# Mutating a minibinder against UPF0125 protein HMPREF9064_0448

The target is the UPF0125 protein HMPREF9064_0448 from Pseudomonadota: MANKINIQITYAFPDHHYLKTFSVDEGTMVQTAIVQSGILQQFNDIDLRTNKIGIFSRPVKLNDQLKEGDRIEIYRPLLADPKEIRRKRAEEQAKKK

The starting design is a 63-residue minibinder: SDDEEDDFLEEFYYIVLQPYKDLKRFVKKNPTKENKKLLREKKKDFLKQEKEYLRRYRKRFGQ

A model of the two together, with the target as the first chain:
């Protein structure tokens, strides 16, 4: 008898936002839940080898186990030059010091 | 090293900052009750992770 948990998965952009709630077995790994969600068929630009993935703004591994209420977040690629983004972020971190 | 510091800051931007900014923009254009609730929840996550990343940054790269 397998217990089910309710989780969410999201893939968001500035101008549109995908959010789905669905159930998986307790102990399901992040990667398995992403596959079960059907999101990879809906968005052909997602590549789990390159897209960063998190839960509630925390980085996770594809083999981490899910808990009731988790929201898997697949992060979109950067729209700008990574070096420029790092420079801007570093300037903000220095200011908060 | 500078490479390690850059990787750390890039992670913060990718996972914490950019998704929060994206959701703010999305909710500004789509201000439903449900979307505003999602943004309030995301703001809590952002503030928690911002504090944690700043703490880790100072510990690892602090002067």
């Amino acid at each position: 008898m397998a217990n089910k948990i309710n989780i969410q998965i999201t893939y968001a952009f500035p101008d549109h936002h995908y959010l789905k709630t669905f159930s998986v077995d307790e102990g399901t790994m992040v990667q398995t839940a992403i596959v079960q969600s059907g999101i990879l068929q809906q968005f052909n630009d997602i590549d789990l080898r390159t897209n960063k993935i998190g839960i509630f703004s925390r980085p996770v591994k594809l083999n981490d186990q899910l808990k009731e209420g988790d929201r898997i977040e697949i992060y979109r690629p950067l729209l700008a030059d990574p070096k420029e983004i790092r420079r801007k972020r570093a300037e903000e971190q220095a200011k908060k010091k | 090293s500078d490479d390690e510091e850059d990787d750390f800051l890039e992670e913060f931007y990718y996972i914490v900052l950019q998704p929060y900014k994206d959701l703010k923009r999305f909710v500004k254009k789509n201000p439903t009750k449900e979307n505003k609730k999602l943004l309030r929840e995301k703001k809590k996550d952002f503030l928690k992770q911002e504090k944690e990343y700043l703490r880790r940054y100072r510990k690892r790269f602090g002067q």

The site spans target strands, loops and a helix. The binder's first helix runs from target R86 and R89, past L78 and the strand residue Y75, to P14 and H17. Its second helix meets the target's F56–R58 loop and the charged strand residues R71 and E73.

All structures and outcomes here are computed, not measured, and may not reflect real binding. Each step mutates the running best, and only improvements carry forward.

## Step 1: L17R+D45Q

L17R+D45Q leaves predicted affinity about where it started. Binder position 17 has no steady target contact as either residue. Binder Q45 still touches target F56, giving up a salt bridge to R71 but also escaping the like charge of E73. Those effects may cancel.

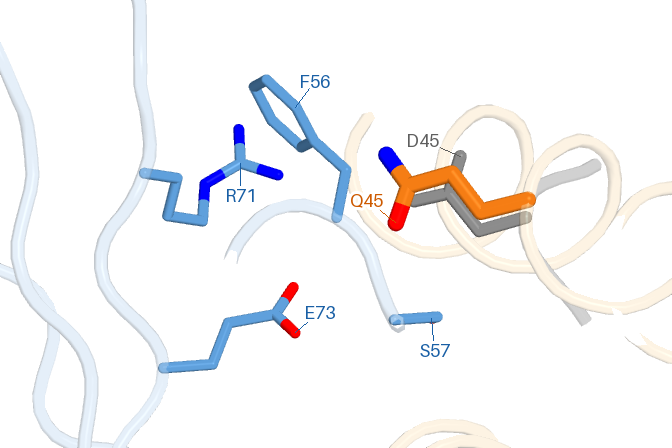
D45Q, with the old side chain gray, the new one orange, and target F56, S57, R71 and E73 blue. Each close-up shows one of several predicted models, with close polar atoms joined by dashes; the text follows the consensus of the predictions, so the two can differ.

## Step 2: D45V+R58Q

Given D45V+R58Q, the model expects essentially unaltered binding. Binder V45 only grazes target F56 and S57, and position 58 loses its hydrogen bond to the backbone of target K96. Neither original interaction seems essential, though new contacts from binder Q18 and Q49 may compensate.

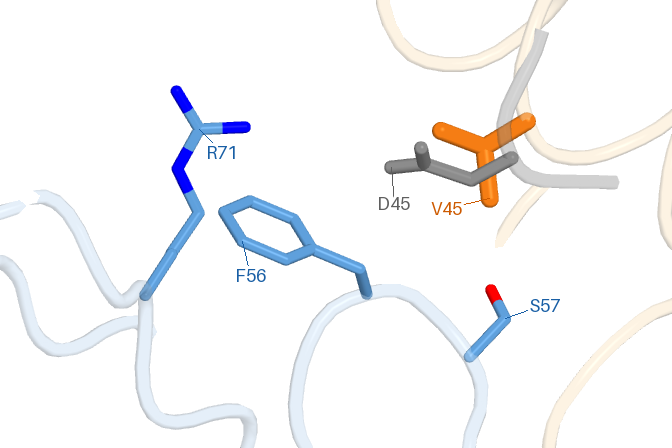
D45V beside target F56, S57 and R71.

## Step 3: P19M

In predicted binding, P19M makes the design far superior to the running best, and it carries forward. The proline in the first helix touched only target Y75, whereas methionine also reaches A12 and E73 on the strands. The pose shifts, bringing binder F8 against target P59 and binder E11 against target P82, while binder Y13 and Y14 lose contacts. The longer hydrophobic side chain probably fills space better, and removing proline may also regularize the helix.

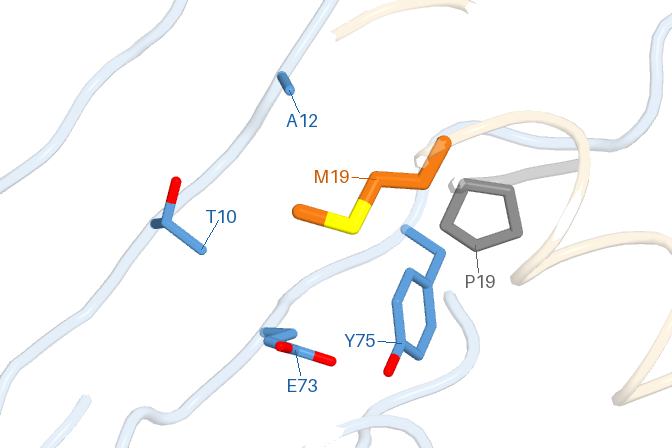
P19M with target T10, A12, E73 and Y75.

## Step 4: K42E

With K42E, binding is expected to stay level with the running best. The binder's lysine formed a hydrogen bond to target S57 and a salt bridge to E73, close to the like-charged R71. Glutamate pairs with target R71 and sits near E73 instead, so either charge finds both attraction and repulsion.

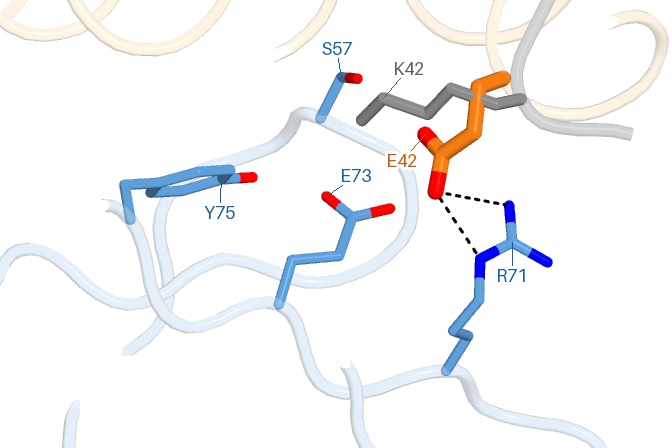
K42E among target S57, R71, E73 and Y75.

## Step 5: F12M

For F12M, the computed verdict is weaker binding. Binder F12 lies against target K52, S57, R58, P59 and Y75, and methionine lets go of S57 and R58. A broad aromatic ring apparently covers this loop better than a flexible chain.

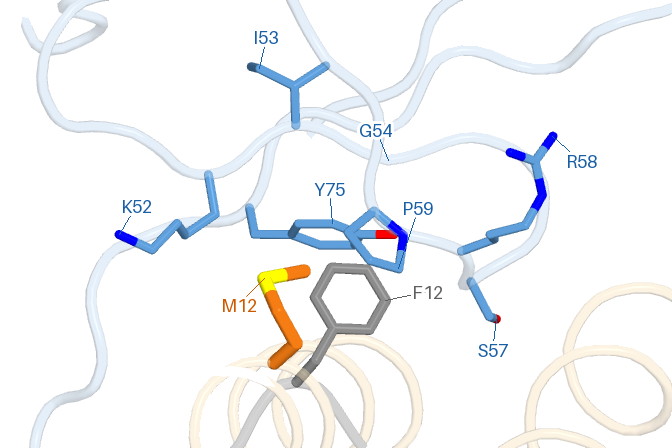
F12M with target K52, S57, R58, P59 and Y75.

## Step 6: F26P+L38K

F26P+L38K leaves predicted affinity greatly diminished. Binder F26 had rested on target D15, H16 and H17, and binder L38 on target H17 and R71. The variant cannot be placed reliably, so its contacts are unknown. Proline could distort the helix, and lysine could be repelled by target R71.

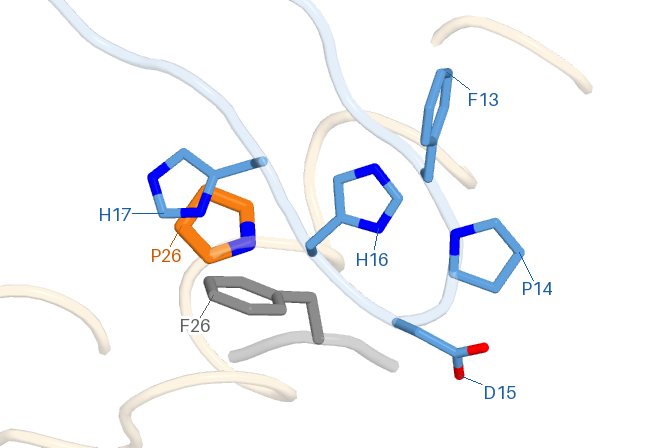
F26P laid onto the earlier design's pose, beside target F13 through H17.

## Step 7: M19P+L38F

Given M19P+L38F, the model expects much weaker binding. Binder position 19 retreats to touching only target Y75, and the pose shifts again. Binder F38 keeps target R71 and trades H17 for L19. Undoing step 3 is the likely cause, although the two mutations are not separated here.

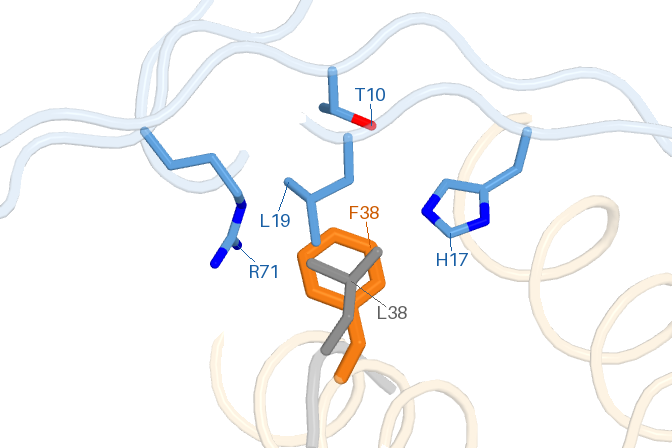
L38F near target T10, H17, L19 and R71.

## Step 8: F26R+E34Y

F26R+E34Y is predicted to make the binder far inferior to the running best. No dependable pose emerges. Binder E34 had no steady target contact, so suspicion falls on replacing the binder's F26 ring, which lay along target D15–H17, with a flexible, charged chain.

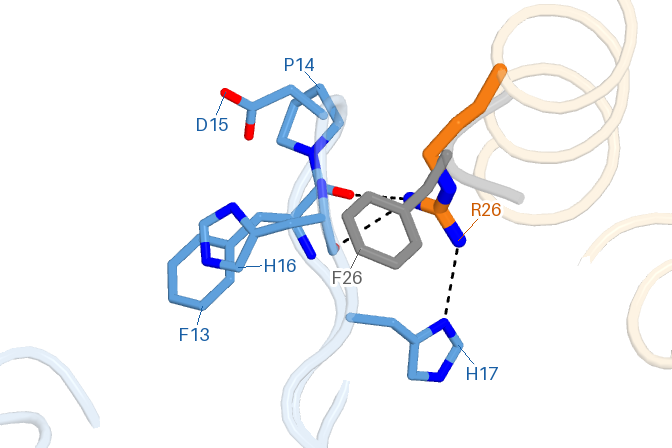
F26R alongside target F13 through H17.

## Step 9: F8Y+R25F

Once F8Y+R25F is introduced, binding is expected to hold steady. Binder Y8 keeps target K52 but loses P59, while binder F25 touches target P14 just as arginine did. Binder Y57 also picks up target R89. Both mutated positions appear to tolerate these swaps.

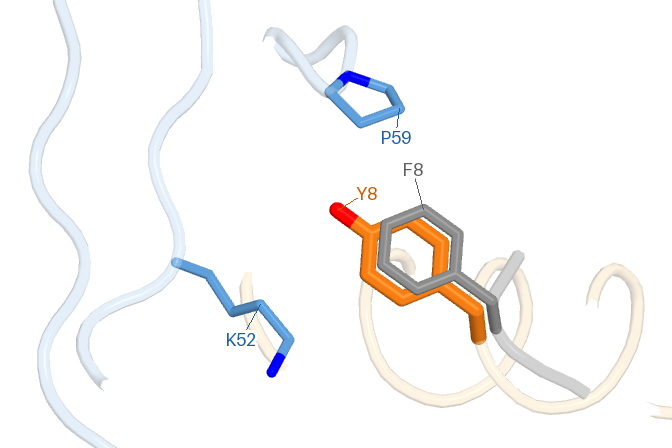
F8Y next to target K52 and P59.

## Step 10: F12V+N35D

The modelled verdict on F12V+N35D is a large loss of binding, with no trustworthy pose to inspect. Binder N35 had no steady target contact, whereas F12 spanned the target's S57–P59 loop and Y75. Valine is probably too small for that role, in line with step 5, though N35D may contribute.

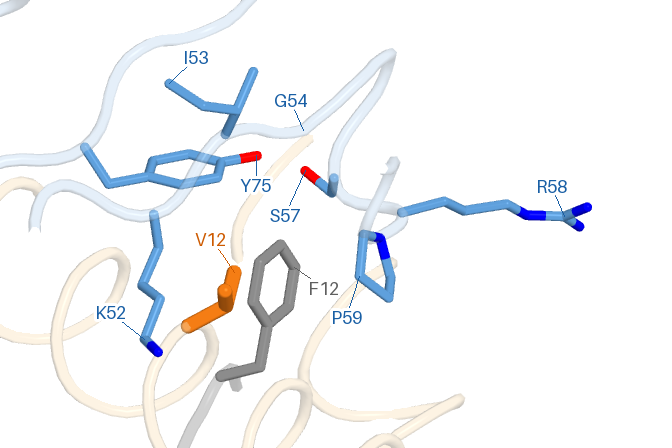
F12V with target K52, S57, R58, P59 and Y75.

## Step 11: L38Q+D45K

L38Q+D45K leaves predicted affinity below the running best. Binder Q38 leaves target H17, touches L19 and hydrogen-bonds to R71. Binder K45 keeps target F56 but loses the S57 hydrogen bond and R71 salt bridge. Since earlier variants tolerated losing that bridge, the cost may come from the added positive charge or from making binder position 38 polar.

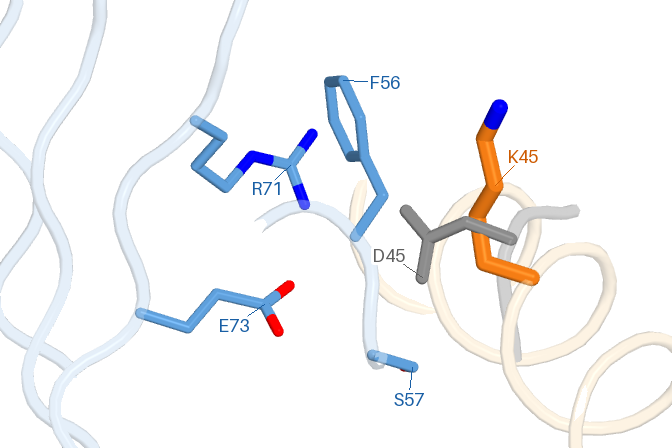
D45K beside target F56, S57, R71 and E73.

## Step 12: V16M+K42R

Given V16M+K42R, the model expects sharply diminished binding and settles on no convincing pose. Binder V16 sat against target S57 and Y75, where methionine might be crowded. K42R keeps the charge but adds bulk near target R71 and E73, so either mutation could be responsible.

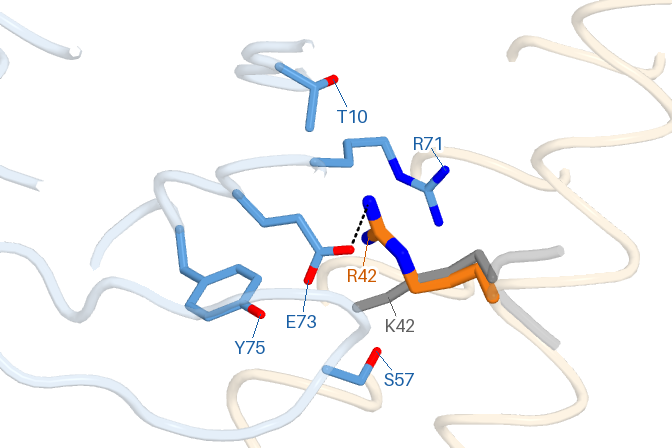
K42R among target T10, S57, R71, E73 and Y75.

## Step 13: I15Y+K42F

I15Y+K42F is predicted to make the binder superior to the running best, and both mutations carry forward. Binder Y15 retains target K52, Y75 and L78 and adds P77, a good partner for an aromatic ring. Binder F42 rests against target E73, giving up lysine's polar bonds along with its repulsion from R71. Binder M19 and L23 also reach target T10 and A12, respectively. Neither mutation can be credited alone.

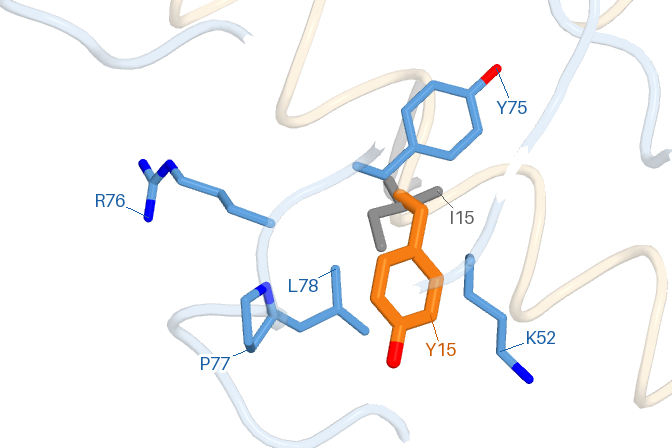
I15Y with target K52 and Y75 through L78.

## Step 14: M19I+Y53D

With M19I+Y53D, binding is expected to fall steeply. Binder I19 holds target A12 and Y75 but no longer reaches T10 or E73, suggesting that length matters as well as hydrophobicity. Binder D53 also loses the tyrosine's contact with target R89, which may share the blame.

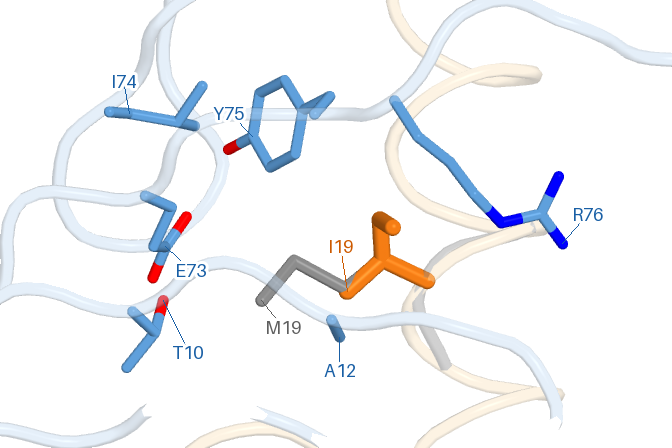
M19I near target T10, A12, E73 and Y75.

## Step 15: F12V+Q18E

For F12V+Q18E, the computed verdict is strongly destabilized binding. Binder V12 keeps only target P59 and Y75. Binder Q18 had hydrogen-bonded to the backbone of target R76, P77 and L79, and glutamate, lacking the amide donor, forms a salt bridge with R76 instead. That bridge apparently cannot offset the combined losses.

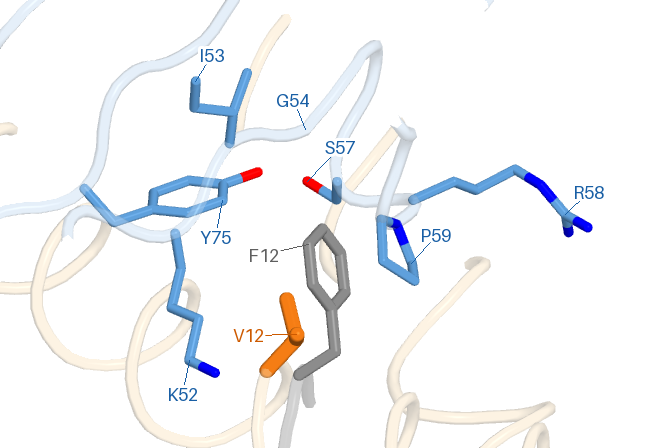
F12V amid target K52, I53, S57, R58, P59 and Y75.

## Step 16: Q18R+F42K

Q18R+F42K leaves predicted affinity about unchanged. Binder R18 keeps a hydrogen bond to the target's P77 backbone but brings positive charge near R76. Binder K42 regains its bonds to target S57 and E73. The effects may offset each other, or both may be small.

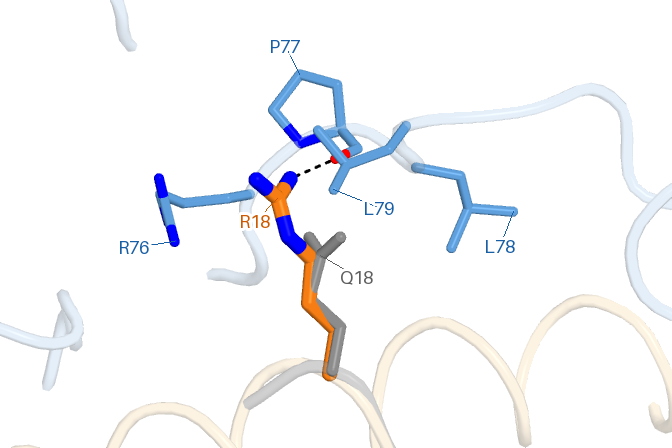
Q18R beside target R76 through L79.

## Step 17: L38F+Q49L

Given L38F+Q49L, the model expects improved binding, and the pair is kept. Binder L38 only brushed target T10, H17, L19 and R71, and the larger phenylalanine settles against them. Binder L49 touches target S57 as glutamine did. Better filling at position 38 is a plausible explanation, but it is not isolated, and L38F did not rescue the proline variant in step 7.

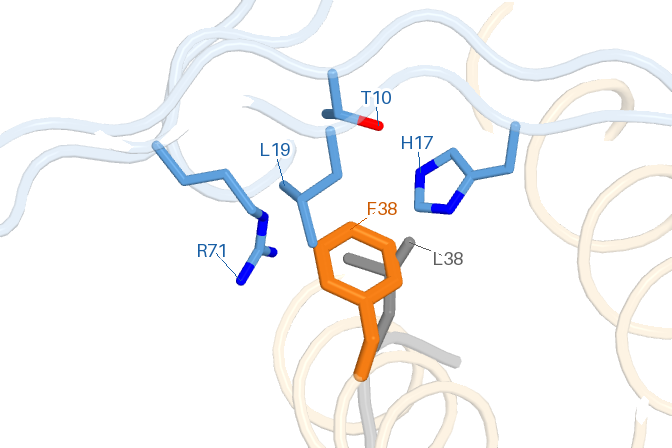
L38F with target T10, H17, L19 and R71.

## The resulting design

The overall best carries I15Y+P19M+L38F+K42F+Q49L and is predicted to bind far better than the start, with a confidently modelled interface.

Its sequence is: SDDEEDDFLEEFYYYVLQMYKDLKRFVKKNPTKENKKFLREFKKDFLKLEKEYLRRYRKRFGQ

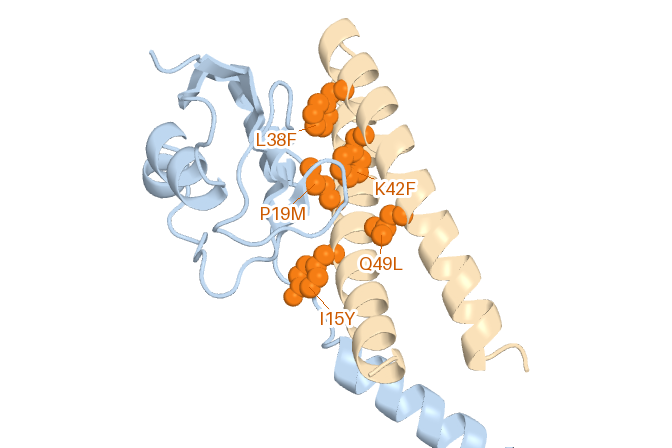
The final complex, with the target pale blue, the binder pale orange and side chains that differ from the start as orange spheres.

## What this target wants from a binder

The predictions favor hydrophobic coverage of target Y75 and the surrounding strands and loops. The clearest evidence, from single mutations, is for a long, flexible methionine at binder position 19, reaching toward target A12, and a phenylalanine at binder position 12, covering target S57–P59.

Paired mutations give more tentative support to aromatic rings at binder positions 15, 26 and 38, facing target P77, D15–H17 and the T10/L19 patch, respectively. They are also consistent with a compact side chain at binder position 16 and a hydrogen-bond donor at 18. Salt bridges to target R71 and E73 look optional, since binder position 42 accepts either charge or a ring, and 45 accepts neutral residues.

On the binder, the predictions argue against proline at 19 and smaller, nonaromatic residues at 12. With less certainty, because each came with another mutation, they also disfavor isoleucine at 19, proline or arginine at 26, polar residues at 38 and lysine at 45.